User: My starting design is a 92-residue minibinder against bacterial aminoglycoside N(6')-acetyltransferase type 1.

Target: MGDEPLKIRYVMEADKANWLALRQELWPETPPQEHEAEIHAYFSMPDLATFVAIADNGDMLGFLEAGLRSYGEGCASHPVAYVEGWYVLPSHRRQGVGRRLMDAAEEWALDRGLREIGSDMLVNNEISLKAHAALGYTEVERLIHVVKKIDSA

Binder: GRVRWKIESLRIIRSSRPGPRIVDVLLVPADGSSDEAVRLQVEAPREDAPAVLARVRELVAAAGESTAQEVADLLREIKRENPQYRVKVIVH

The two are predicted to dock like this:
């Protein structure tokens, strides 16, 4: 029995407030009302799976949002399993929480008959890049967007 | 051949970029008659995403029995209606 300080499970309706709080840390540019709408809509969407990491005391330490995409860069599967968000509280990083969340997403994908899982991040997000590589992801592409304003003066 | 198409999946996707959203749709034959698929991704301002989702449902309903190419062409109405969106339609 010993120490089982962490449980990984599907998100539940009762988790909405805690999920919202962590979601705002991951995506701070999104207005809170938009987060609330997305969380509300989630429970009617069968192609989505959100996993939460729960400590013994009931605190939510992290979450992972997975779903199906019709297409993913570098993926041969159509549809393909895809990690849309992956967040662990800074105070609990490097303790295996992120790995446990990713394991749940991979199991969910395998249960659906999918053998690939995709993900993406901003180019400058070195922490995420290293975390994915440590869990067996292979980088498949990088994109640079450029723009020129054409002045008529 | 000509079949009725169903939405196998339809989602509003977040990306690493904090701005636009992707409306991601997978269509398959409703009767399971083949492994054909039509895939649509529409990158649009986040406030437009619910309307794009609704429009996709309308266009799929309007397609009736059609070939994959015909339903794909109908979905491209979204680009004509909204030239500023990035629209990708893939037929397999």
């Amino acid at each position: 029995m010993g120490d089982e300080p962490l449980k990984i499970r599907y998100v539940m309706e009762a988790d909405k407030a805690n999920w919202l709080a962590l979601r705002q840390e991951l995506w701070p540019e999104t207005p809170p009302q938009e987060h609330e709408a997305e969380i509300h809509a989630y429970f009617s969407m069968p192609d989505l799976a959100t996993f939460v990491a729960i400590a013994d005391n009931g605190d939510m330490l992290g979450f992972l949002e997975a779903g199906l995409r019709s297409y993913g860069e570098g993926c041969a599967s159509h549809p393909v399993a895809y990690v849309e968000g992956w967040y662990v509280l800074p105070s609990h990083r490097r303790q295996g929480v992120g790995r446990r969340l990713m394991d749940a997403a991979e199991e969910w994908a395998l249960d659906r008959g999918l053998r690939e899982i995709g993900s993406d991040m901003l180019v400058n997000n070195e922490i995420s890049l290293k975390a994915h590589a440590a869990l067996g992801y292979t980088e498949v592409e990088r994109l640079i967007h450029v723009v020129k304003k054409i002045d008529s003066a | 051949g000509r079949v009725r198409w169903k939405i196998e999946s339809l989602r509003i996707i977040r990306s690493s970029r904090p701005g636009p959203r992707i409306v991601d749709v997978l269509l398959v034959p409703a009767d399971g008659s083949s492994d054909e698929a039509v895939r649509l991704q529409v990158e649009a301002p986040r406030e437009d995403a619910p309307a794009v989702l609704a429009r996709v449902r309308e266009l799929v309903a309007a397609a009736g029995e059609s070939t994959a190419q015909e339903v794909a062409d109908l979905l491209r109405e979204i680009k004509r209606e909204n030239p500023q969106y990035r629209v990708k339609v893939i037929v397999h």

How does it sit?

Reply: Its strands lie against target residues 68–71, where binder Arg11, Asp24, Arg39 and Gln41 form hydrogen bonds. From a binder loop, Arg14 reaches target Trp27, Thr30 and Glu38, while binder Arg21 and Arg46 pair with Glu34 on a target helix. All structures and binding changes here come from computational prediction, not measurement.

User: Characterise the effect of Arg17→Leu on binding.

Reply: Unfavourable: predicted binding suffers. This loop arginine only grazes target Leu122 and His145, and the mutant cannot be placed reliably, so the contacts leave the loss unexplained.

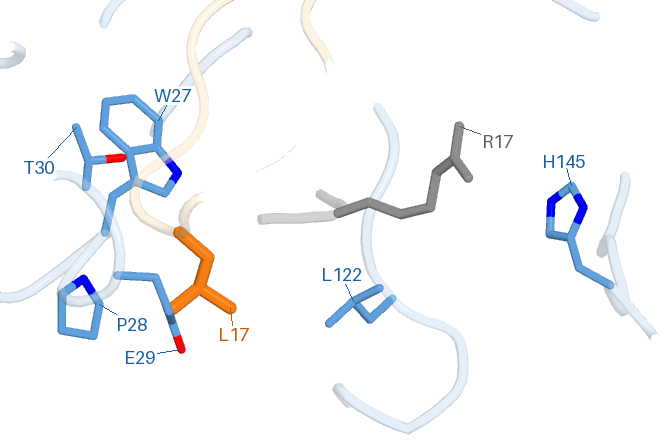
Arg17→Leu overlaid on the starting pose, old side chain gray and new orange, with target residues including Leu122 and His145 in blue. Dashes in these pictures mark polar contacts in a single prediction; the discussion ignores those that don't recur across predictions.

User: How would a binder carrying Arg14→Leu/Arg17→Pro/Asp24→Leu fare?

Reply: Likely worse than the start. Leucines cannot reproduce Arg14's salt bridge to target Glu38 or Asp24's hydrogen bonds to target Ser70. Either loss could matter, but the substitutions come together and the new pose is uncertain.

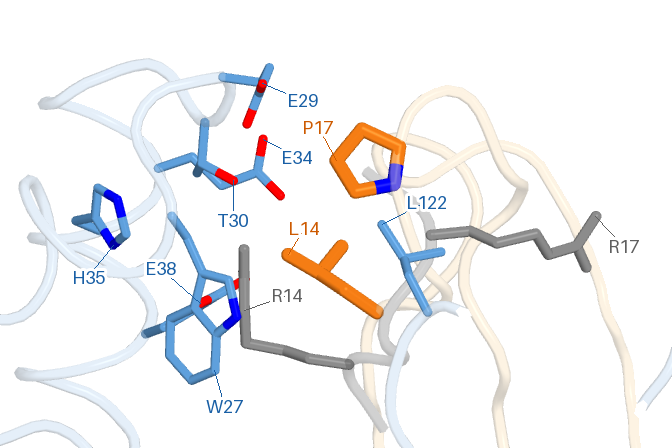
Arg14→Leu and Arg17→Pro overlaid on the starting pose, near target Trp27, Glu38 and Leu122.

User: If we make Leu26→Val, do we lose affinity?

Reply: Yes, predicted affinity falls. Leu26, on the binder's second strand, only brushes target Ser70, and without a dependable mutant pose the cause is unclear.

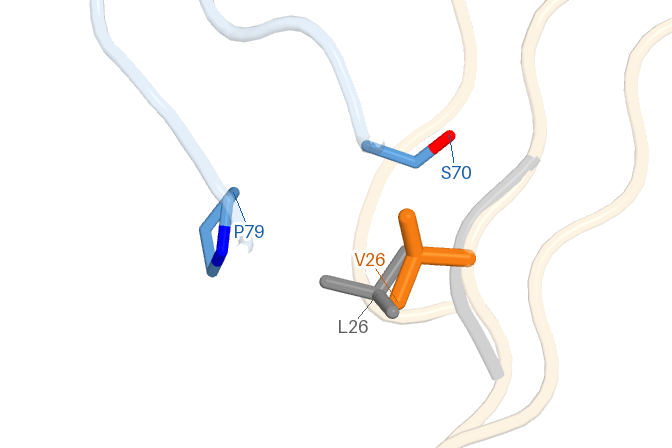
Leu26→Val overlaid on the starting pose, beside target Ser70 and Pro79.

User: What does Arg86→Leu do?

Reply: It weakens modelled binding. This fourth-strand arginine has marginal contact with target His145. Leucine gives up charge and reach, though so faint a contact explains little.

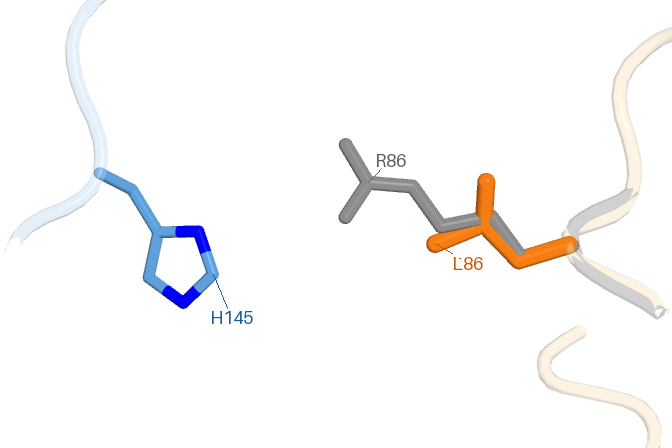
Arg86→Leu overlaid on the starting pose, beside target His145.

User: How would Arg14→Gly compare?

Reply: Likely worse than the start. Glycine removes the side chain that rests against target Trp27, hydrogen-bonds to Thr30 and pairs with Glu38. No clear pose emerges, but the binder loop plausibly loses an anchor.

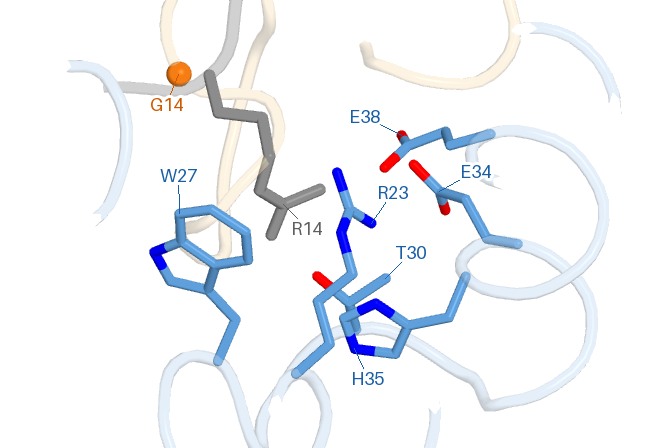
Arg14→Gly overlaid on the starting pose, among target Trp27, Thr30 and Glu38.

User: Does Glu8→His cost affinity?

Reply: Yes, it is expected to. Glu8, on the binder's first strand, has no consistent target partner, so the contacts offer no reason.

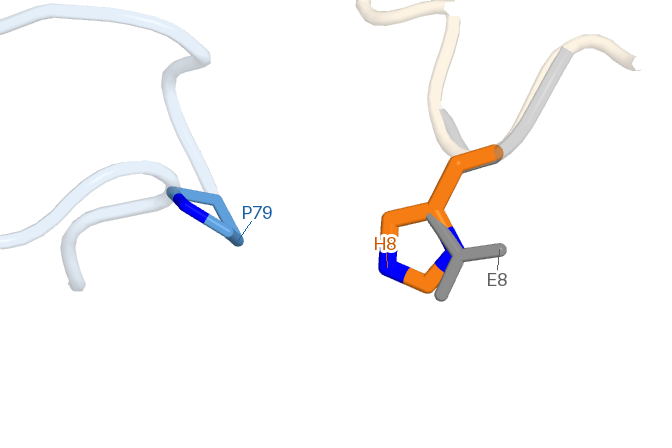
Glu8→His overlaid on the starting pose, with target Pro79.

User: What is the effect of Val25→Ala?

Reply: Favourable: predicted binding improves, making this mutant the current lead. Valine only skims target Ser70, whereas alanine hydrogen-bonds to it through the backbone. A smaller side chain may let the second strand settle against that target loop.

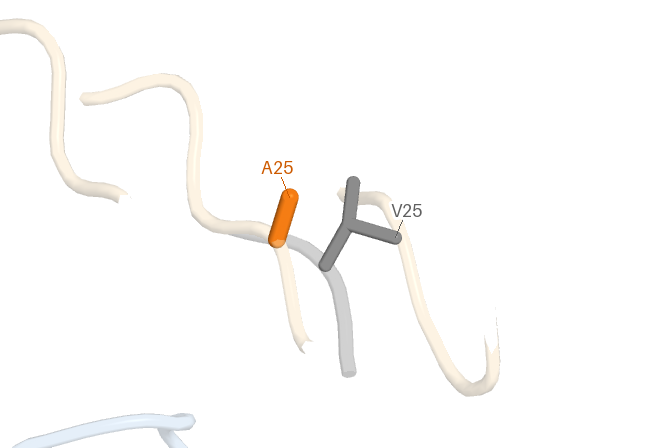
Val25→Ala, with no target residue close enough to draw.

User: How would Arg39→Ala fare against the current lead?

Reply: Likely far better, and it is carried forward. In the lead, this third-strand arginine lies against target Ser70 and His78. Alanine keeps only the Ser70 contact, while binder His92 gains a hydrogen bond to that serine's backbone. Removing bulk probably lets the sheet fit more closely.

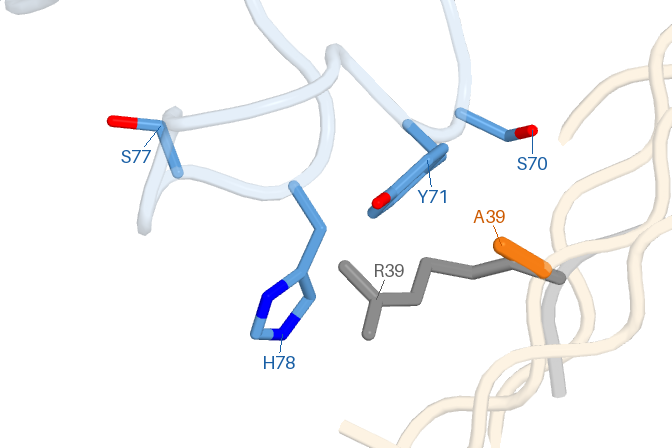
Arg39→Ala beside target Ser70, Tyr71 and His78.

User: Do we lose affinity with Arg14→Glu/Ile22→Glu/Asp35→Thr?

Reply: Yes, computed affinity falls sharply. Binder Glu14 still meets target Trp27, but loses the salt bridges to Glu29 and Glu38 and puts a negative charge near the latter. Binder Glu22 gains a salt bridge to target Arg69, and position 35 stays peripheral. The charge reversal at 14 is the likeliest cause, though it is not isolated.

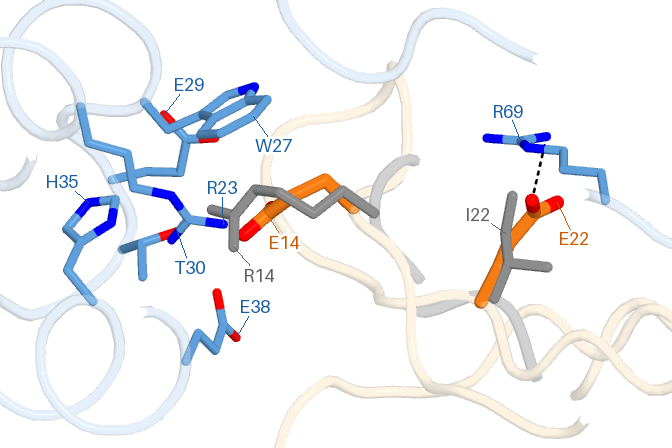
Arg14→Glu and Ile22→Glu near target Trp27, Glu29, Glu38 and Arg69.

User: Characterise Asp24→His.

Reply: Strongly unfavourable in the prediction. This second-strand aspartate nestles against target Arg69 and Ser70, hydrogen-bonding to the serine's side chain and backbone. The mutant has no trustworthy pose; a bulkier ring presumably cannot replace the compact carboxylate.

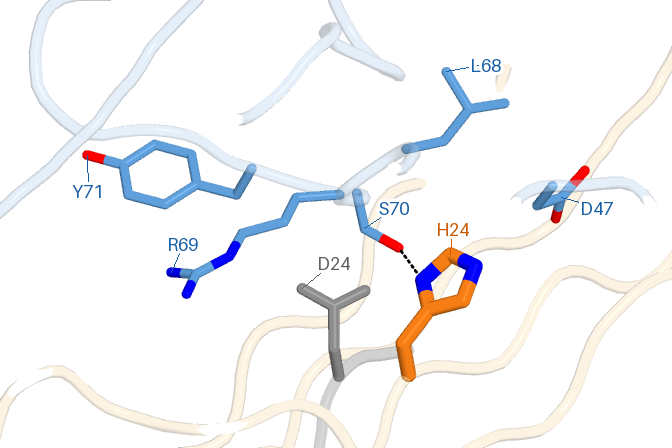
Asp24→His beside target Arg69, Ser70 and Tyr71.

User: How would Leu26→Val fare on the current lead?

Reply: Likely worse here too. Leucine now contacts target Ser70, His78 and Pro79, while the shorter valine reaches only Ser70. Binder Ala25 and His92 also lose their hydrogen bonds to that serine, suggesting that leucine helps seat the sheet.

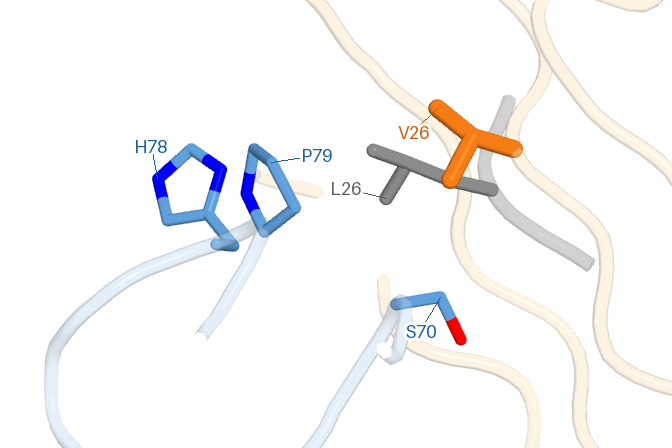
Leu26→Val beside target Ser70, His78 and Pro79.

User: If we make Leu40→Ala, does affinity drop?

Reply: No, predicted affinity is about the same, and the lead stays. Either residue at this third-strand position scarcely meets target Ser70. Binder Leu26 and Ala37 lose their packing against target His78, apparently at little cost.

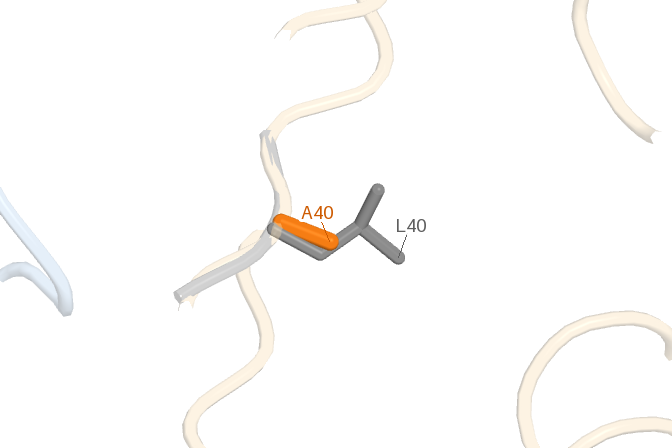
Leu40→Ala, with no target residue close enough to draw.

User: What does Ala39→Asn do to binding?

Reply: Modelled binding suffers greatly. Asparagine touches target Tyr71 as well as Ser70, but binder Gln41 loses its packing against that tyrosine and binder His92 its bond to the serine. Together with the arginine result, this suggests that position 39 has little room.

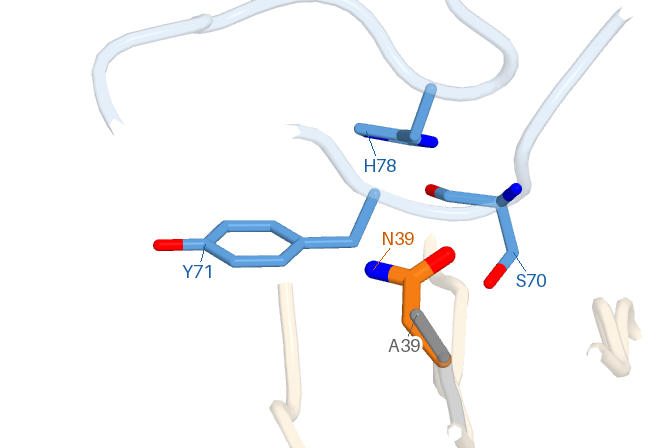
Ala39→Asn beside target Ser70, Tyr71 and His78.

User: Were the binder to carry Ile13→Ala/Ser16→Ala/Ala37→Thr, how would it fare?

Reply: Likely better, and it becomes the current lead. Loop position 16 trades a hydrogen bond to target Asp120 for wider packing across Asp120, Met121 and Leu122. Binder Ala13 eases away from target Arg69, and binder Thr37 from target His78. Binder Arg11 gains a salt bridge to target Glu84, despite nearing the positive Arg69. No single substitution can be credited.

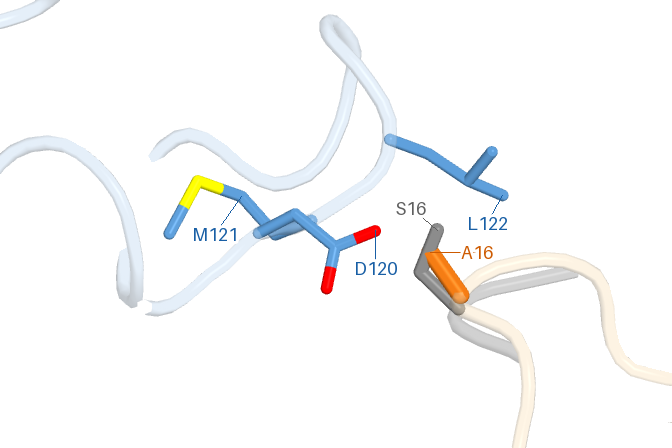
Ser16→Ala beside target Asp120, Met121 and Leu122.

User: Does Pro20→Tyr/Ala44→Ser/Ala62→Ser cost affinity?

Reply: No, computed affinity holds about level, and the lead is unchanged. These strand and helix positions make no lasting target contact before or after, which probably explains their tolerance.

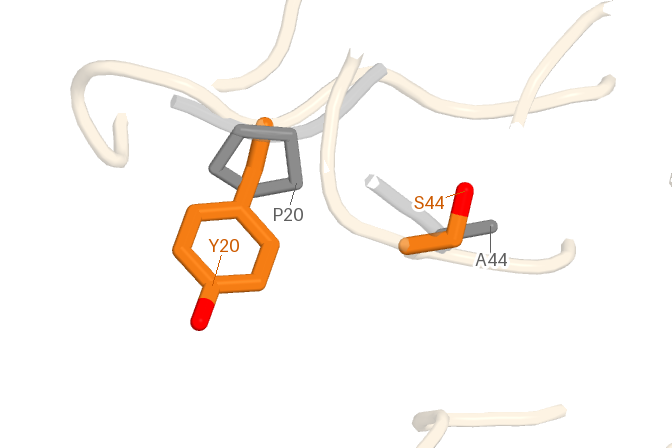
Pro20→Tyr and Ala44→Ser, with no target residue close enough to draw.

User: Characterise Ala13→Pro/Lys88→Arg/His92→Arg.

Reply: Very unfavourable for predicted binding. The contacts do not explain it: binder Arg88 keeps the salt bridge to target Glu73 and adds a hydrogen bond to Tyr71, while binder Arg92 adds one to target His78. Binder Pro13 rests against target Arg69 but, lacking a backbone NH, might disturb the first strand.

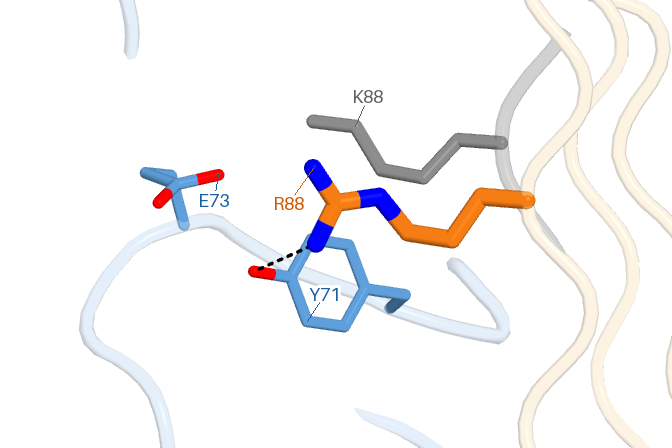
Lys88→Arg beside target Tyr71 and Glu73.

User: How would Pro18→Leu/Ile22→Arg/Leu40→Arg compare?

Reply: Likely far worse than the current lead, with no reliable pose. Binder Pro18 lies against target Glu29 and may stiffen its own loop. Arginine at 22 could repel target Arg69, and at 40 could unsettle the fold. These possibilities cannot be separated.

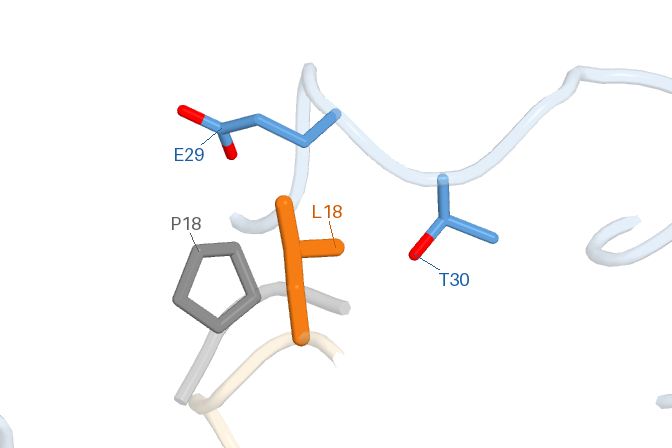
Pro18→Leu beside target Glu29 and Thr30.

User: If we make Asp24→Pro, do we lose affinity?

Reply: Yes, predicted affinity drops steeply. Proline loses the hydrogen bonds to target Ser70 and hardly reaches that loop, while binder Arg21 loses its links to target Thr30 and Glu38. As with histidine, the missing carboxylate is a plausible cause.

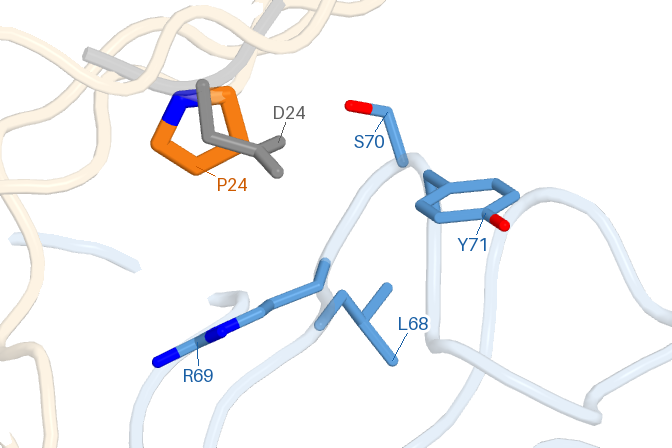
Asp24→Pro beside target Leu68, Arg69 and Ser70.

User: Which design ranks highest overall?

Reply: The one carrying Ile13→Ala/Ser16→Ala/Val25→Ala/Ala37→Thr/Arg39→Ala. It has a confidently modelled interface and is predicted to bind far better than the start.

Sequence: GRVRWKIESLRIARSARPGPRIVDALLVPADGSSDETVALQVEAPREDAPAVLARVRELVAAAGESTAQEVADLLREIKRENPQYRVKVIVH

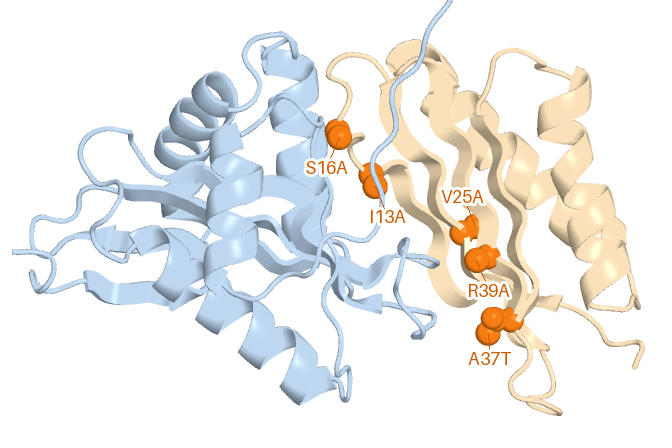
The final complex, target pale blue and binder pale orange, with side chains that differ from the start as orange spheres.

User: What does this target want from a binder?

Reply: The predictions favour a sheet fitted closely to the target's Ser70 loop: aspartate at binder position 24 for hydrogen bonding, small alanines at 25 and 39, and leucine at 26 for reach. Binder Gln41, Lys88 and Ile90 surround target Tyr71, though none is tested alone.

They also favour positive side chains facing the target's glutamates, notably binder Arg14 at target Glu29 and Glu38, with binder Arg11, Arg21 and Arg46 supplying further salt bridges. Arginine is preferred to leucine at binder positions 17 and 86, and Ala13, Ala16 and Thr37 are favoured as a set.

They argue against enlarging position 39, shortening Leu26, replacing Asp24, or removing or reversing the charge at 14.